# Editing a minibinder against a DUF2911 domain-containing protein

The target was a DUF2911 domain-containing protein from the Bacteroidota/Chlorobiota group.

Target sequence: MSIPFSRPLTLLFSVGLLGLMATAPATAQERGNEEPRTSPNAAVSQTIGTTEVRLTYGRPQVNGRTIFGGLVPYDEVWRTGANEATTISVSSDVTVEGEPLPAGTYSLYTIPGPDSWTIIFNNVANQWGTQYNQNEDALRVDVTPGSAPQHEMMTFVFEEVTNTSGTCVLYWAEARVPFEIQVAEN

Starting binder: MEHVIEVDGKRIRYRIEYRGDYITVIFYPGDDDDDPDIVIFKRNENGLTPEELLAKIERIARAI

Predicted starting complex, target first:
Amino acid sequence: MSIPFSRPLTLLFSVGLLGLMATAPATAQERGNEEPRTSPNAAVSQTIGTTEVRLTYGRPQVNGRTIFGGLVPYDEVWRTGANEATTISVSSDVTVEGEPLPAGTYSLYTIPGPDSWTIIFNNVANQWGTQYNQNEDALRVDVTPGSAPQHEMMTFVFEEVTNTSGTCVLYWAEARVPFEIQVAEN
Amino acid sequence: MEHVIEVDGKRIRYRIEYRGDYITVIFYPGDDDDDPDIVIFKRNENGLTPEELLAKIERIARAI
């Protein structure tokens, strides 16, 4: 499946114009944005200390469905978003739930459970969300899900941010799924 | 290969893709192929019978 490429803005050169309006080819967008999507693309970033943590993802909607334990079954790997794989990048080495994660860009998958979720950081970030292979996992951590008021659109946010830590939280439907990120010592 | 399941009066198209130990079921709740609902199963050492897979598909389809 090909991701639509951003269209370059091509400008005609006119005789006598000062300056050329250069049109760079649109940078290949790993996550396609040329057409409206039913599950729109989003990104969120947070600096913790001097480390940037950035996620990109597609935002599915509940649309009256039963999500966790239904559409998204428990105990199976979930692409945790829509379309292209959710990515998470960290600009410096961090720990996630106390476990080391080197600087880099990862795809993010989860295994939902009624009492525990696994958050999976996978080394193959530039892929369609269905292409998960456990052999490429860099890190798995277990977290305890909580409850939240209904979130129609899946949302990543950062909460409880300090100079050394922050909580990345996934909200969708009535679930709140947090994981803690700590940056290396300054 | 596209399949159709009928649950609760709804017809839902889906595909099954096999990739090593993984079975991906791709559900198309609408009339186009945009924004499918996707579930990834990993076969355990005992496998997954066609009957067990169909039961999982039916359960998910009811949630759509």
């Amino acid at each position: 499946m090909s991701i639509p490429f951003s269209r370059p803005l091509t400008l005609l050169f006119s005789v006598g114009l000062l300056g050329l309006m250069a049109t760079a080819p649109a940078t290949a967008q790993e996550r396609g944005n040329e057409e409206p999507r039913t599950s729109p693309n989003a990104a969120v970033s947070q600096t913790i200390g001097t480390t940037e943590v950035r996620l990109t993802y597609g935002r599915p909607q509940v649309n009256g469905r039963t999500i966790f334990g239904g559409l998204v079954p428990y105990d199976e790997v979930w692409r945790t978003g829509a379309n292209e794989a959710t990515t998470i990048s960290v600009s410096s080495d961090v720990t996630v739930e106390g476990e080391p994660l080197p600087a880099g860009t990862y795809s993010l998958y989860t295994i939902p459970g009624p009492d525990s979720w696994t958050i999976i950081f996978n080394n193959v970030a530039n892929q369609w969300g269905t292409q998960y292979n456990q052999n490429e996992d860099a890190l798995r951590v277990d977290v305890t899900p909580g409850s939240a008021p209904q979130h129609e659109m899946m949302t990543f946010v950062f909460e409880e941010v300090t100079n050394t830590s922050g909580t990345c939280v996934l909200y969708w439907a009535e679930a709140r799924v947090p994981f803690e990120i700590q940056v290396a010592e300054n | 290969m596209e399949h159709v399941i009928e649950v609760d009066g709804k017809r839902i198209r889906y595909r099954i893709e096999y990739r090593g130990d993984y079975i991906t079921v791709i559900f198309y709740p609408g009339d186009d192929d945009d924004d499918p609902d996707i579930v990834i199963f990993k076969r355990n050492e005992n496998g997954l019978t066609p009957e067990e897979l169909l039961a999982k598909i039916e359960r998910i389809a009811r949630a759509i």

All structures and outcomes here were computed, with the edits judged at the predicted interface, and none was measured.

## Candidate 1: I38→T

Per the model, I38→T probably impaired recognition of the target. In the starting design, I38 on the binder's fourth strand lay against target R79 and T130. The variant could not be placed reliably, so its contacts were unknown. Threonine keeps the branched shape but adds a hydroxyl, which may have lacked a partner there.

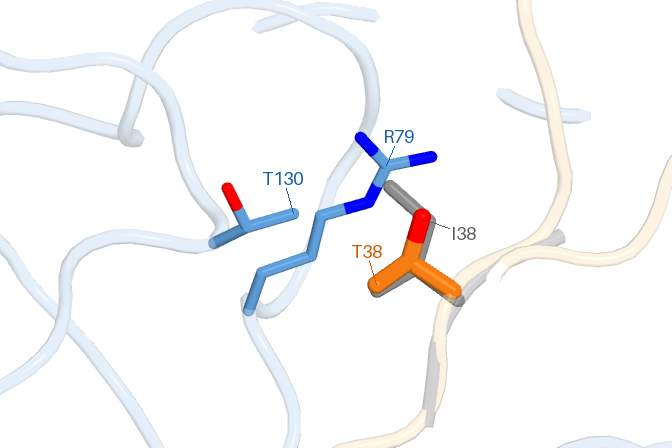
I38→T laid onto the earlier pose near target R79 and T130, with the old side chain gray, the new one orange and target residues blue. The close-ups each come from a single predicted structure, whose polar contacts are dashed; the text counts only contacts that most of the models share.

## Candidate 2: T24→V

The T24→V variant was predicted to perform worse than the incumbent, still the starting design. Binder T24, on the third strand, had rested against target T130. Valine is nearly the same shape, with a methyl replacing the hydroxyl, yet no dependable pose emerged. The contacts offered no explanation.

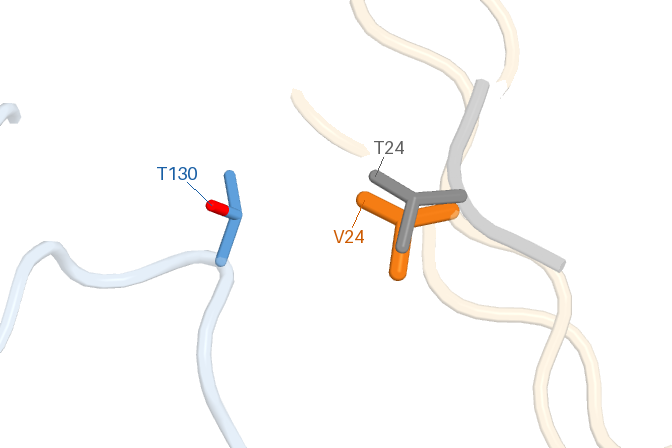
T24→V beside target T130.

## Candidate 3: I40→V + K56→Y + I64→E

This variant showed greatly reduced binding in the prediction. On the binder, strand residue I40 had touched target T130, helix residue K56 had formed a salt bridge with target E76, and terminal I64 had leaned on target L71.

Tyrosine cannot keep that salt bridge, and glutamate is a poor neighbor for leucine. Either could have hurt, as could the shorter valine, but with three edits and an uncertain pose the blame could not be assigned.

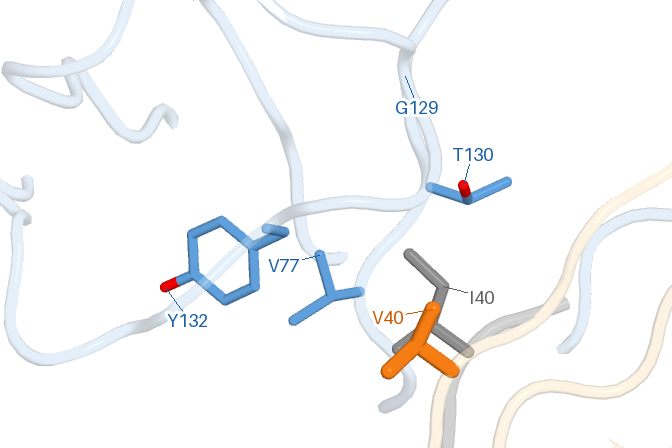
I40→V laid onto the earlier pose near target V77, G129, T130 and Y132.

## Candidate 4: Y22→E + K56→E + R59→A

This variant's modelled engagement with the target faded sharply, leaving no trustworthy pose. Y22, on the binder's third strand, had packed against target Y132 and N133 and hydrogen-bonded to the Q134 backbone. The binder's R59, in the helix, had only grazed target P73.

The edits removed an aromatic ring and reversed the charge facing target E76. Both were plausible costs, though neither was isolated here.

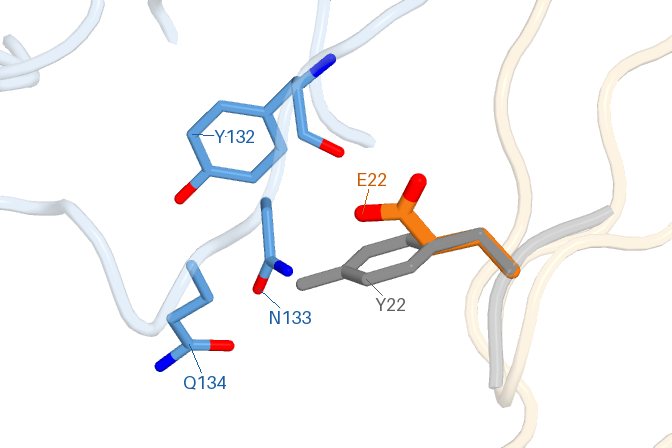
Y22→E laid onto the earlier pose near target Y132, N133 and Q134.

## Candidate 5: I5→V

Bottom line on I5→V: predicted binding was about the same. Position 5, on the binder's first strand, made no consistent target contact with either side chain, which probably explained the tolerance. The pose shifted and binder A63 picked up target T66, with no clear benefit. The starting design remained the incumbent.

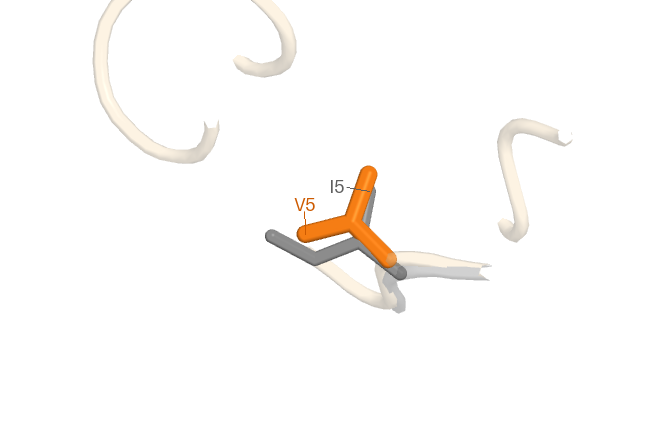
I5→V with the old binder laid onto the new pose and no target residue close enough to draw.

## Candidate 6: I60→Y

Per the model, I60→Y probably impaired recognition severely. From the binder's helix, I60 had packed against target L71 and P73, a nonpolar patch well suited to an aliphatic side chain. The variant had no reliable pose, but a reasonable inference was that tyrosine's ring was too bulky for the space.

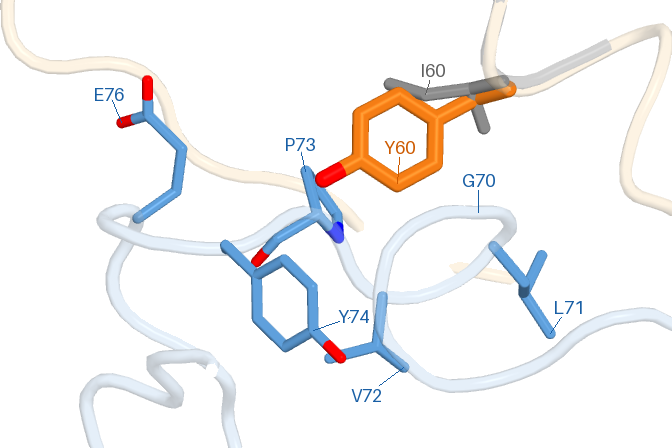
I60→Y laid onto the earlier pose near target G70, L71, V72, P73, Y74 and E76.

## Candidate 7: R19→N + T24→V + I60→V

This variant was predicted to outperform the incumbent and replaced it. On the binder's second strand, N19 kept arginine's hydrogen bonds to the backbone of target T130 and Y132 but gave up the packing on Q131. A short amide evidently sufficed for those bonds. Binder V24 still met target T130, and V60 still covered target L71 and P73.

Elsewhere, binder Y22 traded its bond to the backbone of target Q134 for one to the side chain and left N133. The binder's K42 gained a backbone hydrogen bond with target E76, while I40 lost target T130.

No single edit could be credited. T24→V had fared worse alone, so its effect either depended on its companions or was outweighed by them.

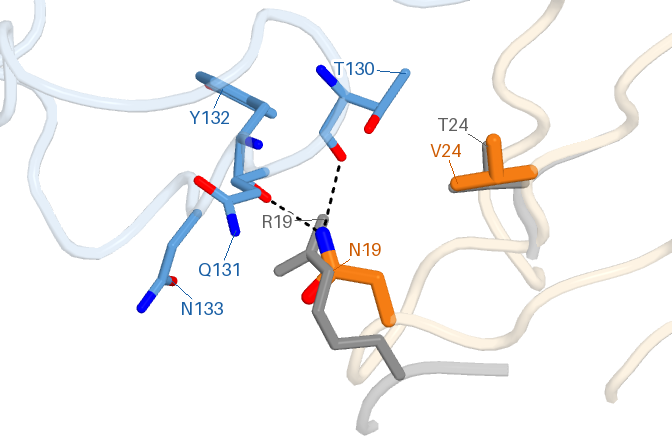
R19→N and T24→V with target T130, Q131, Y132 and N133.

## Candidate 8: N19→S + Y22→R + V60→I

This variant showed much weaker predicted binding than the new incumbent and could not be placed with confidence. Binder V60→I merely restored the original residue facing target L71 and P73, so the other edits were likelier suspects. Serine may have been too short for N19's bonds to the target backbone at T130 and Y132, and arginine may have replaced Y22's ring poorly against target Y132.

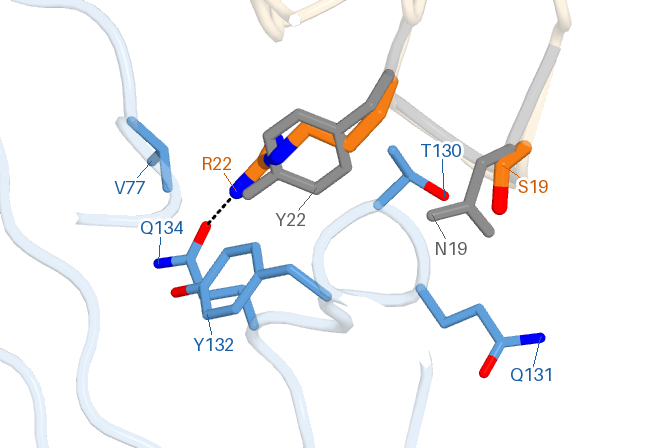
Y22→R and N19→S near target V77, T130, Q131, Y132 and Q134.

## Candidate 9: A63→K

With A63→K, computed engagement with the target fell steeply. A63, near the end of the binder's helix, had sat against target G70. Because glycine has no side chain, such a contact brings the binder close to the target backbone. A long, charged lysine probably did not fit, although no firm pose was available to confirm that.

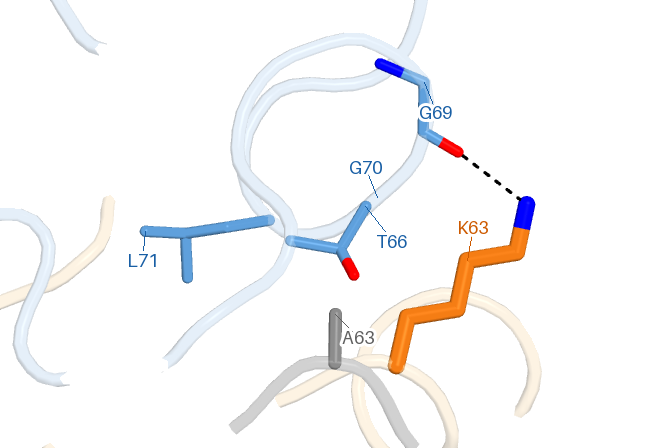
A63→K near target T66, G69, G70 and L71.

## Candidate 10: N19→D

Bottom line on N19→D: poorer predicted binding. Binder N19 had hydrogen-bonded to the backbone of target T130 and Y132, whereas D19 only brushed T130 and Q131. Aspartate matches asparagine in size but cannot donate a side-chain hydrogen bond. Since arginine and asparagine had both made those bonds, the target backbone seemed to want a donor.

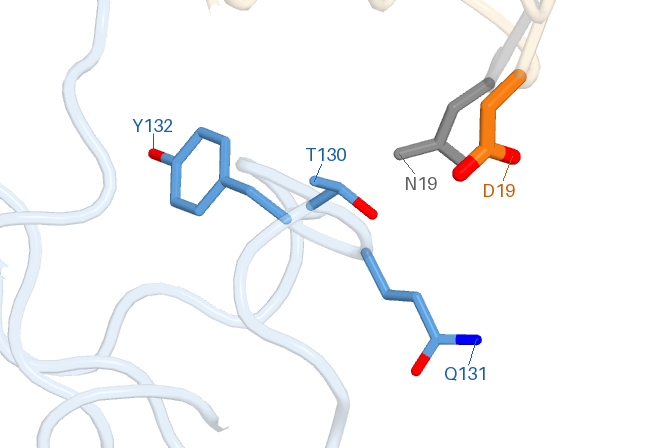
N19→D beside target T130, Q131 and Y132.

## Candidate 11: D35→E

Per the model, D35→E probably did major damage to recognition. D35, in a binder loop, had nestled against target T38 and hydrogen-bonded to S39. Glutamate keeps the charge, yet the variant had no convincing pose. Its extra methylene may have carried the carboxylate past its partner, suggesting that reach mattered here.

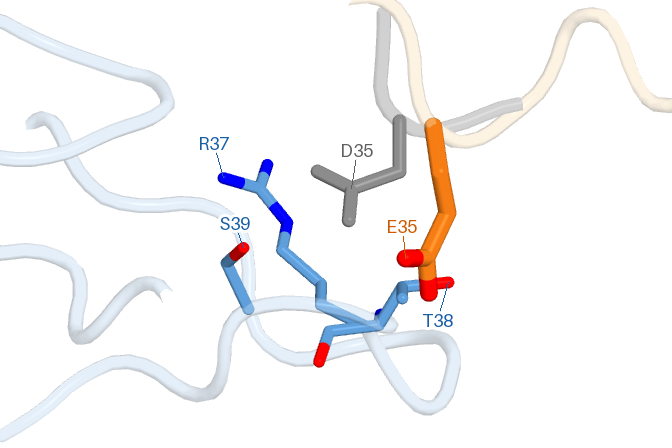
D35→E laid onto the earlier pose near target R37, T38 and S39.

## Candidate 12: V39→A

The V39→A variant performed better than the incumbent in the prediction and was carried forward. V39, on the binder's fourth strand, had packed against target P73, while alanine made no lasting target contact. The contacts alone did not explain the gain. Perhaps the smaller side chain let the neighboring residues settle more comfortably.

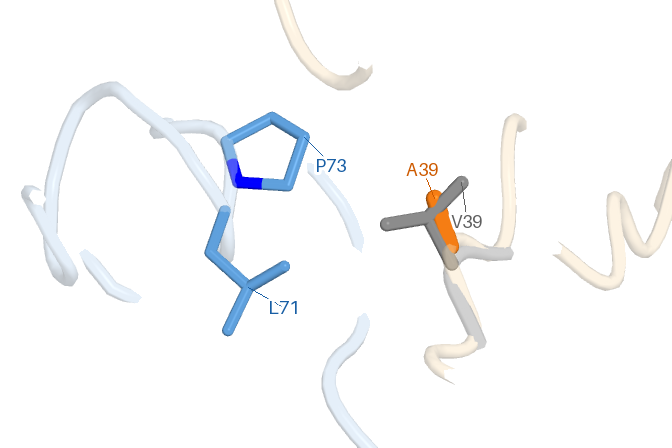
V39→A near target L71 and P73.

## Candidate 13: Y22→E

The Y22→E variant showed a large drop in predicted binding. In the incumbent, binder Y22 packed against target V77, Y132 and Q134 and hydrogen-bonded to Q134. Glutamate barely reached Y132, and binder N19 also lost its bond to the backbone of target T130.

With this edit now isolated, the ring appeared both to supply packing and to steady the neighboring hydrogen bond.

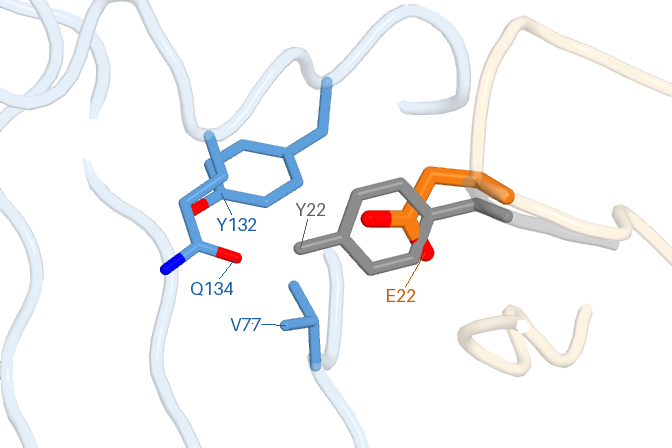
Y22→E with target V77, Y132 and Q134.

## Candidate 14: I38→P + I40→M + K42→F

This variant's predicted engagement with the target weakened greatly. All three edits lay on the binder's fourth strand, and the pose moved. Position 38 left target R79 and T130 for L71, V72, W78 and W172, and position 40 went from target V77 to P73. Binder F42 packed on target E76, without lysine's backbone bond to E76 or its hydrogen bond to Q134.

Binder I26 and F41 gained packing on target T130, and F41 on V77 too. However, binder N19 and V24 lost their hold on T130, and D35 lost its bond to target S39. Proline lacks a backbone NH and may have distorted the strand, but it was not tested alone. The new nonpolar contacts apparently could not make up for the old arrangement.

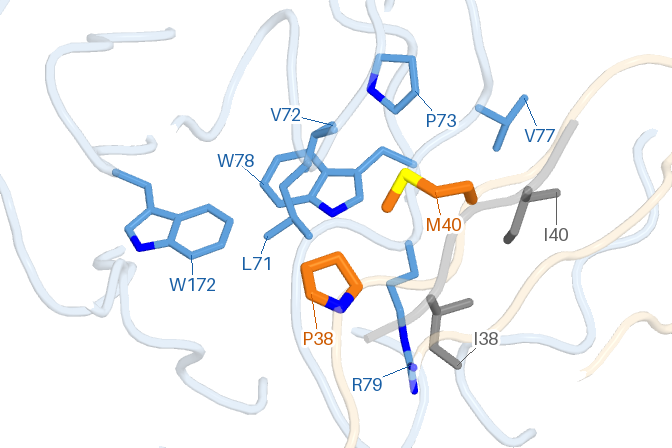
I38→P and I40→M with target L71, V72, P73, V77, W78, R79 and W172.

## Candidate 15: I38→A

Bottom line on I38→A: improved predicted binding, and a new incumbent. Alanine only skimmed target R79 and T130, where isoleucine had packed. The pose shifted, binder D34 gained a hydrogen bond to target T38, and the backbone of binder P36 recovered the bond to R79 seen in the starting design.

Removing bulk may have let that loop seat better. Threonine, tried in the starting background, had fared worse, perhaps because it kept the branching while adding polarity.

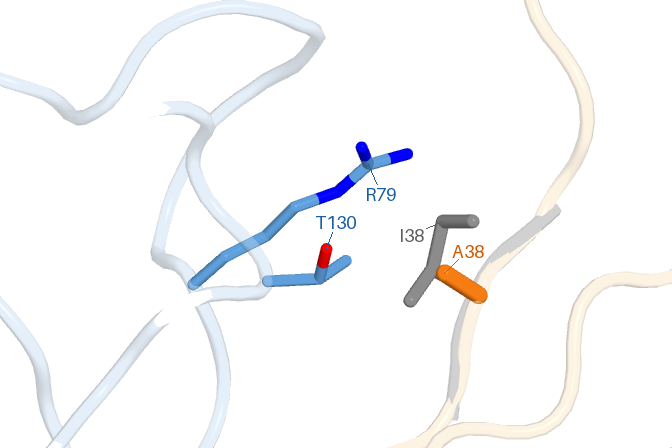
I38→A near target R79 and T130, with the old binder laid onto the new pose.

## Candidate 16: Y22→E

Made this time on the incumbent carrying A38, Y22→E probably impaired recognition severely, per the model. Binder Y22 had packed on target Y132 and hydrogen-bonded to Q134, and the glutamate variant had no credible pose. The loss of the ring therefore seemed just as costly in this background.

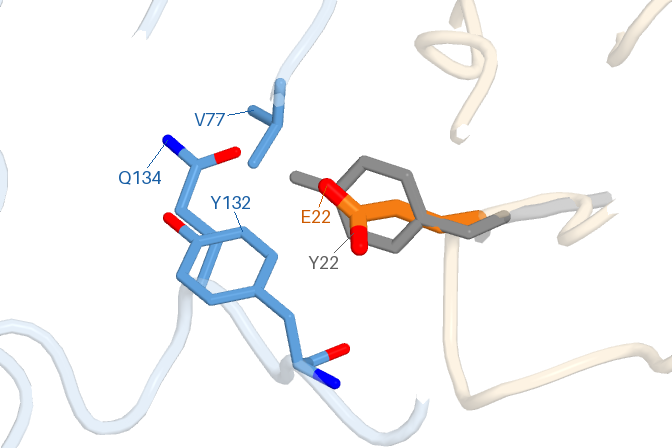
Y22→E near target V77, Y132 and Q134.

## The final design and what the target wants

Candidate 15 was the best overall, carrying R19→N + T24→V + I38→A + V39→A + I60→V. It was predicted to bind far better than the starting design, with a confidently modelled interface.

Final binder: MEHVIEVDGKRIRYRIEYNGDYIVVIFYPGDDDDDPDAAIFKRNENGLTPEELLAKIERVARAI

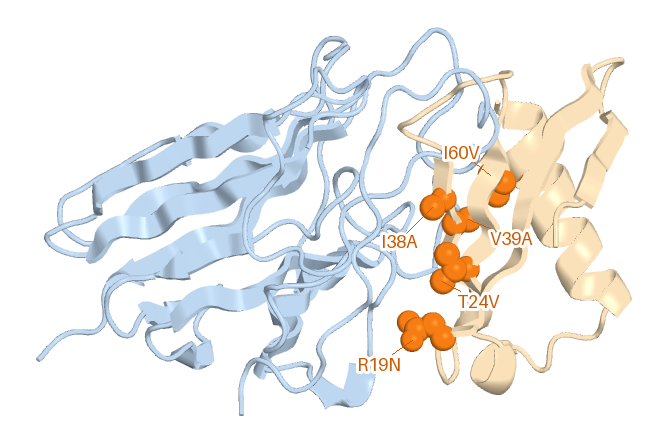
The whole final complex, with the target pale blue, the binder pale orange and the side chains that differ from the start as orange spheres.

Along target residues 130 to 134, the predictions favored a hydrogen-bond donor at binder position 19 and tyrosine at 22, with V24 and I40 resting on target T130. In the binder's loop they favored aspartate at 35, bonded to target S39 and flanked by D34 bonding to target T38 and the P36 backbone to target R79.

The final model also paired binder D37 with target R65 and binder K56 with target E76, which binder F41 and the K42 backbone contacted too. None of those binder residues was edited alone, so their individual worth remained uncertain.

Elsewhere the predictions favored compact, nonpolar side chains: alanine at binder positions 38 and 39, valine or isoleucine at 60 against target L71 and P73, and alanine at 63 against target G70. They argued against acids at 19 and 22, a longer acid at 35, threonine at 38, and bulky residues at 60 and 63.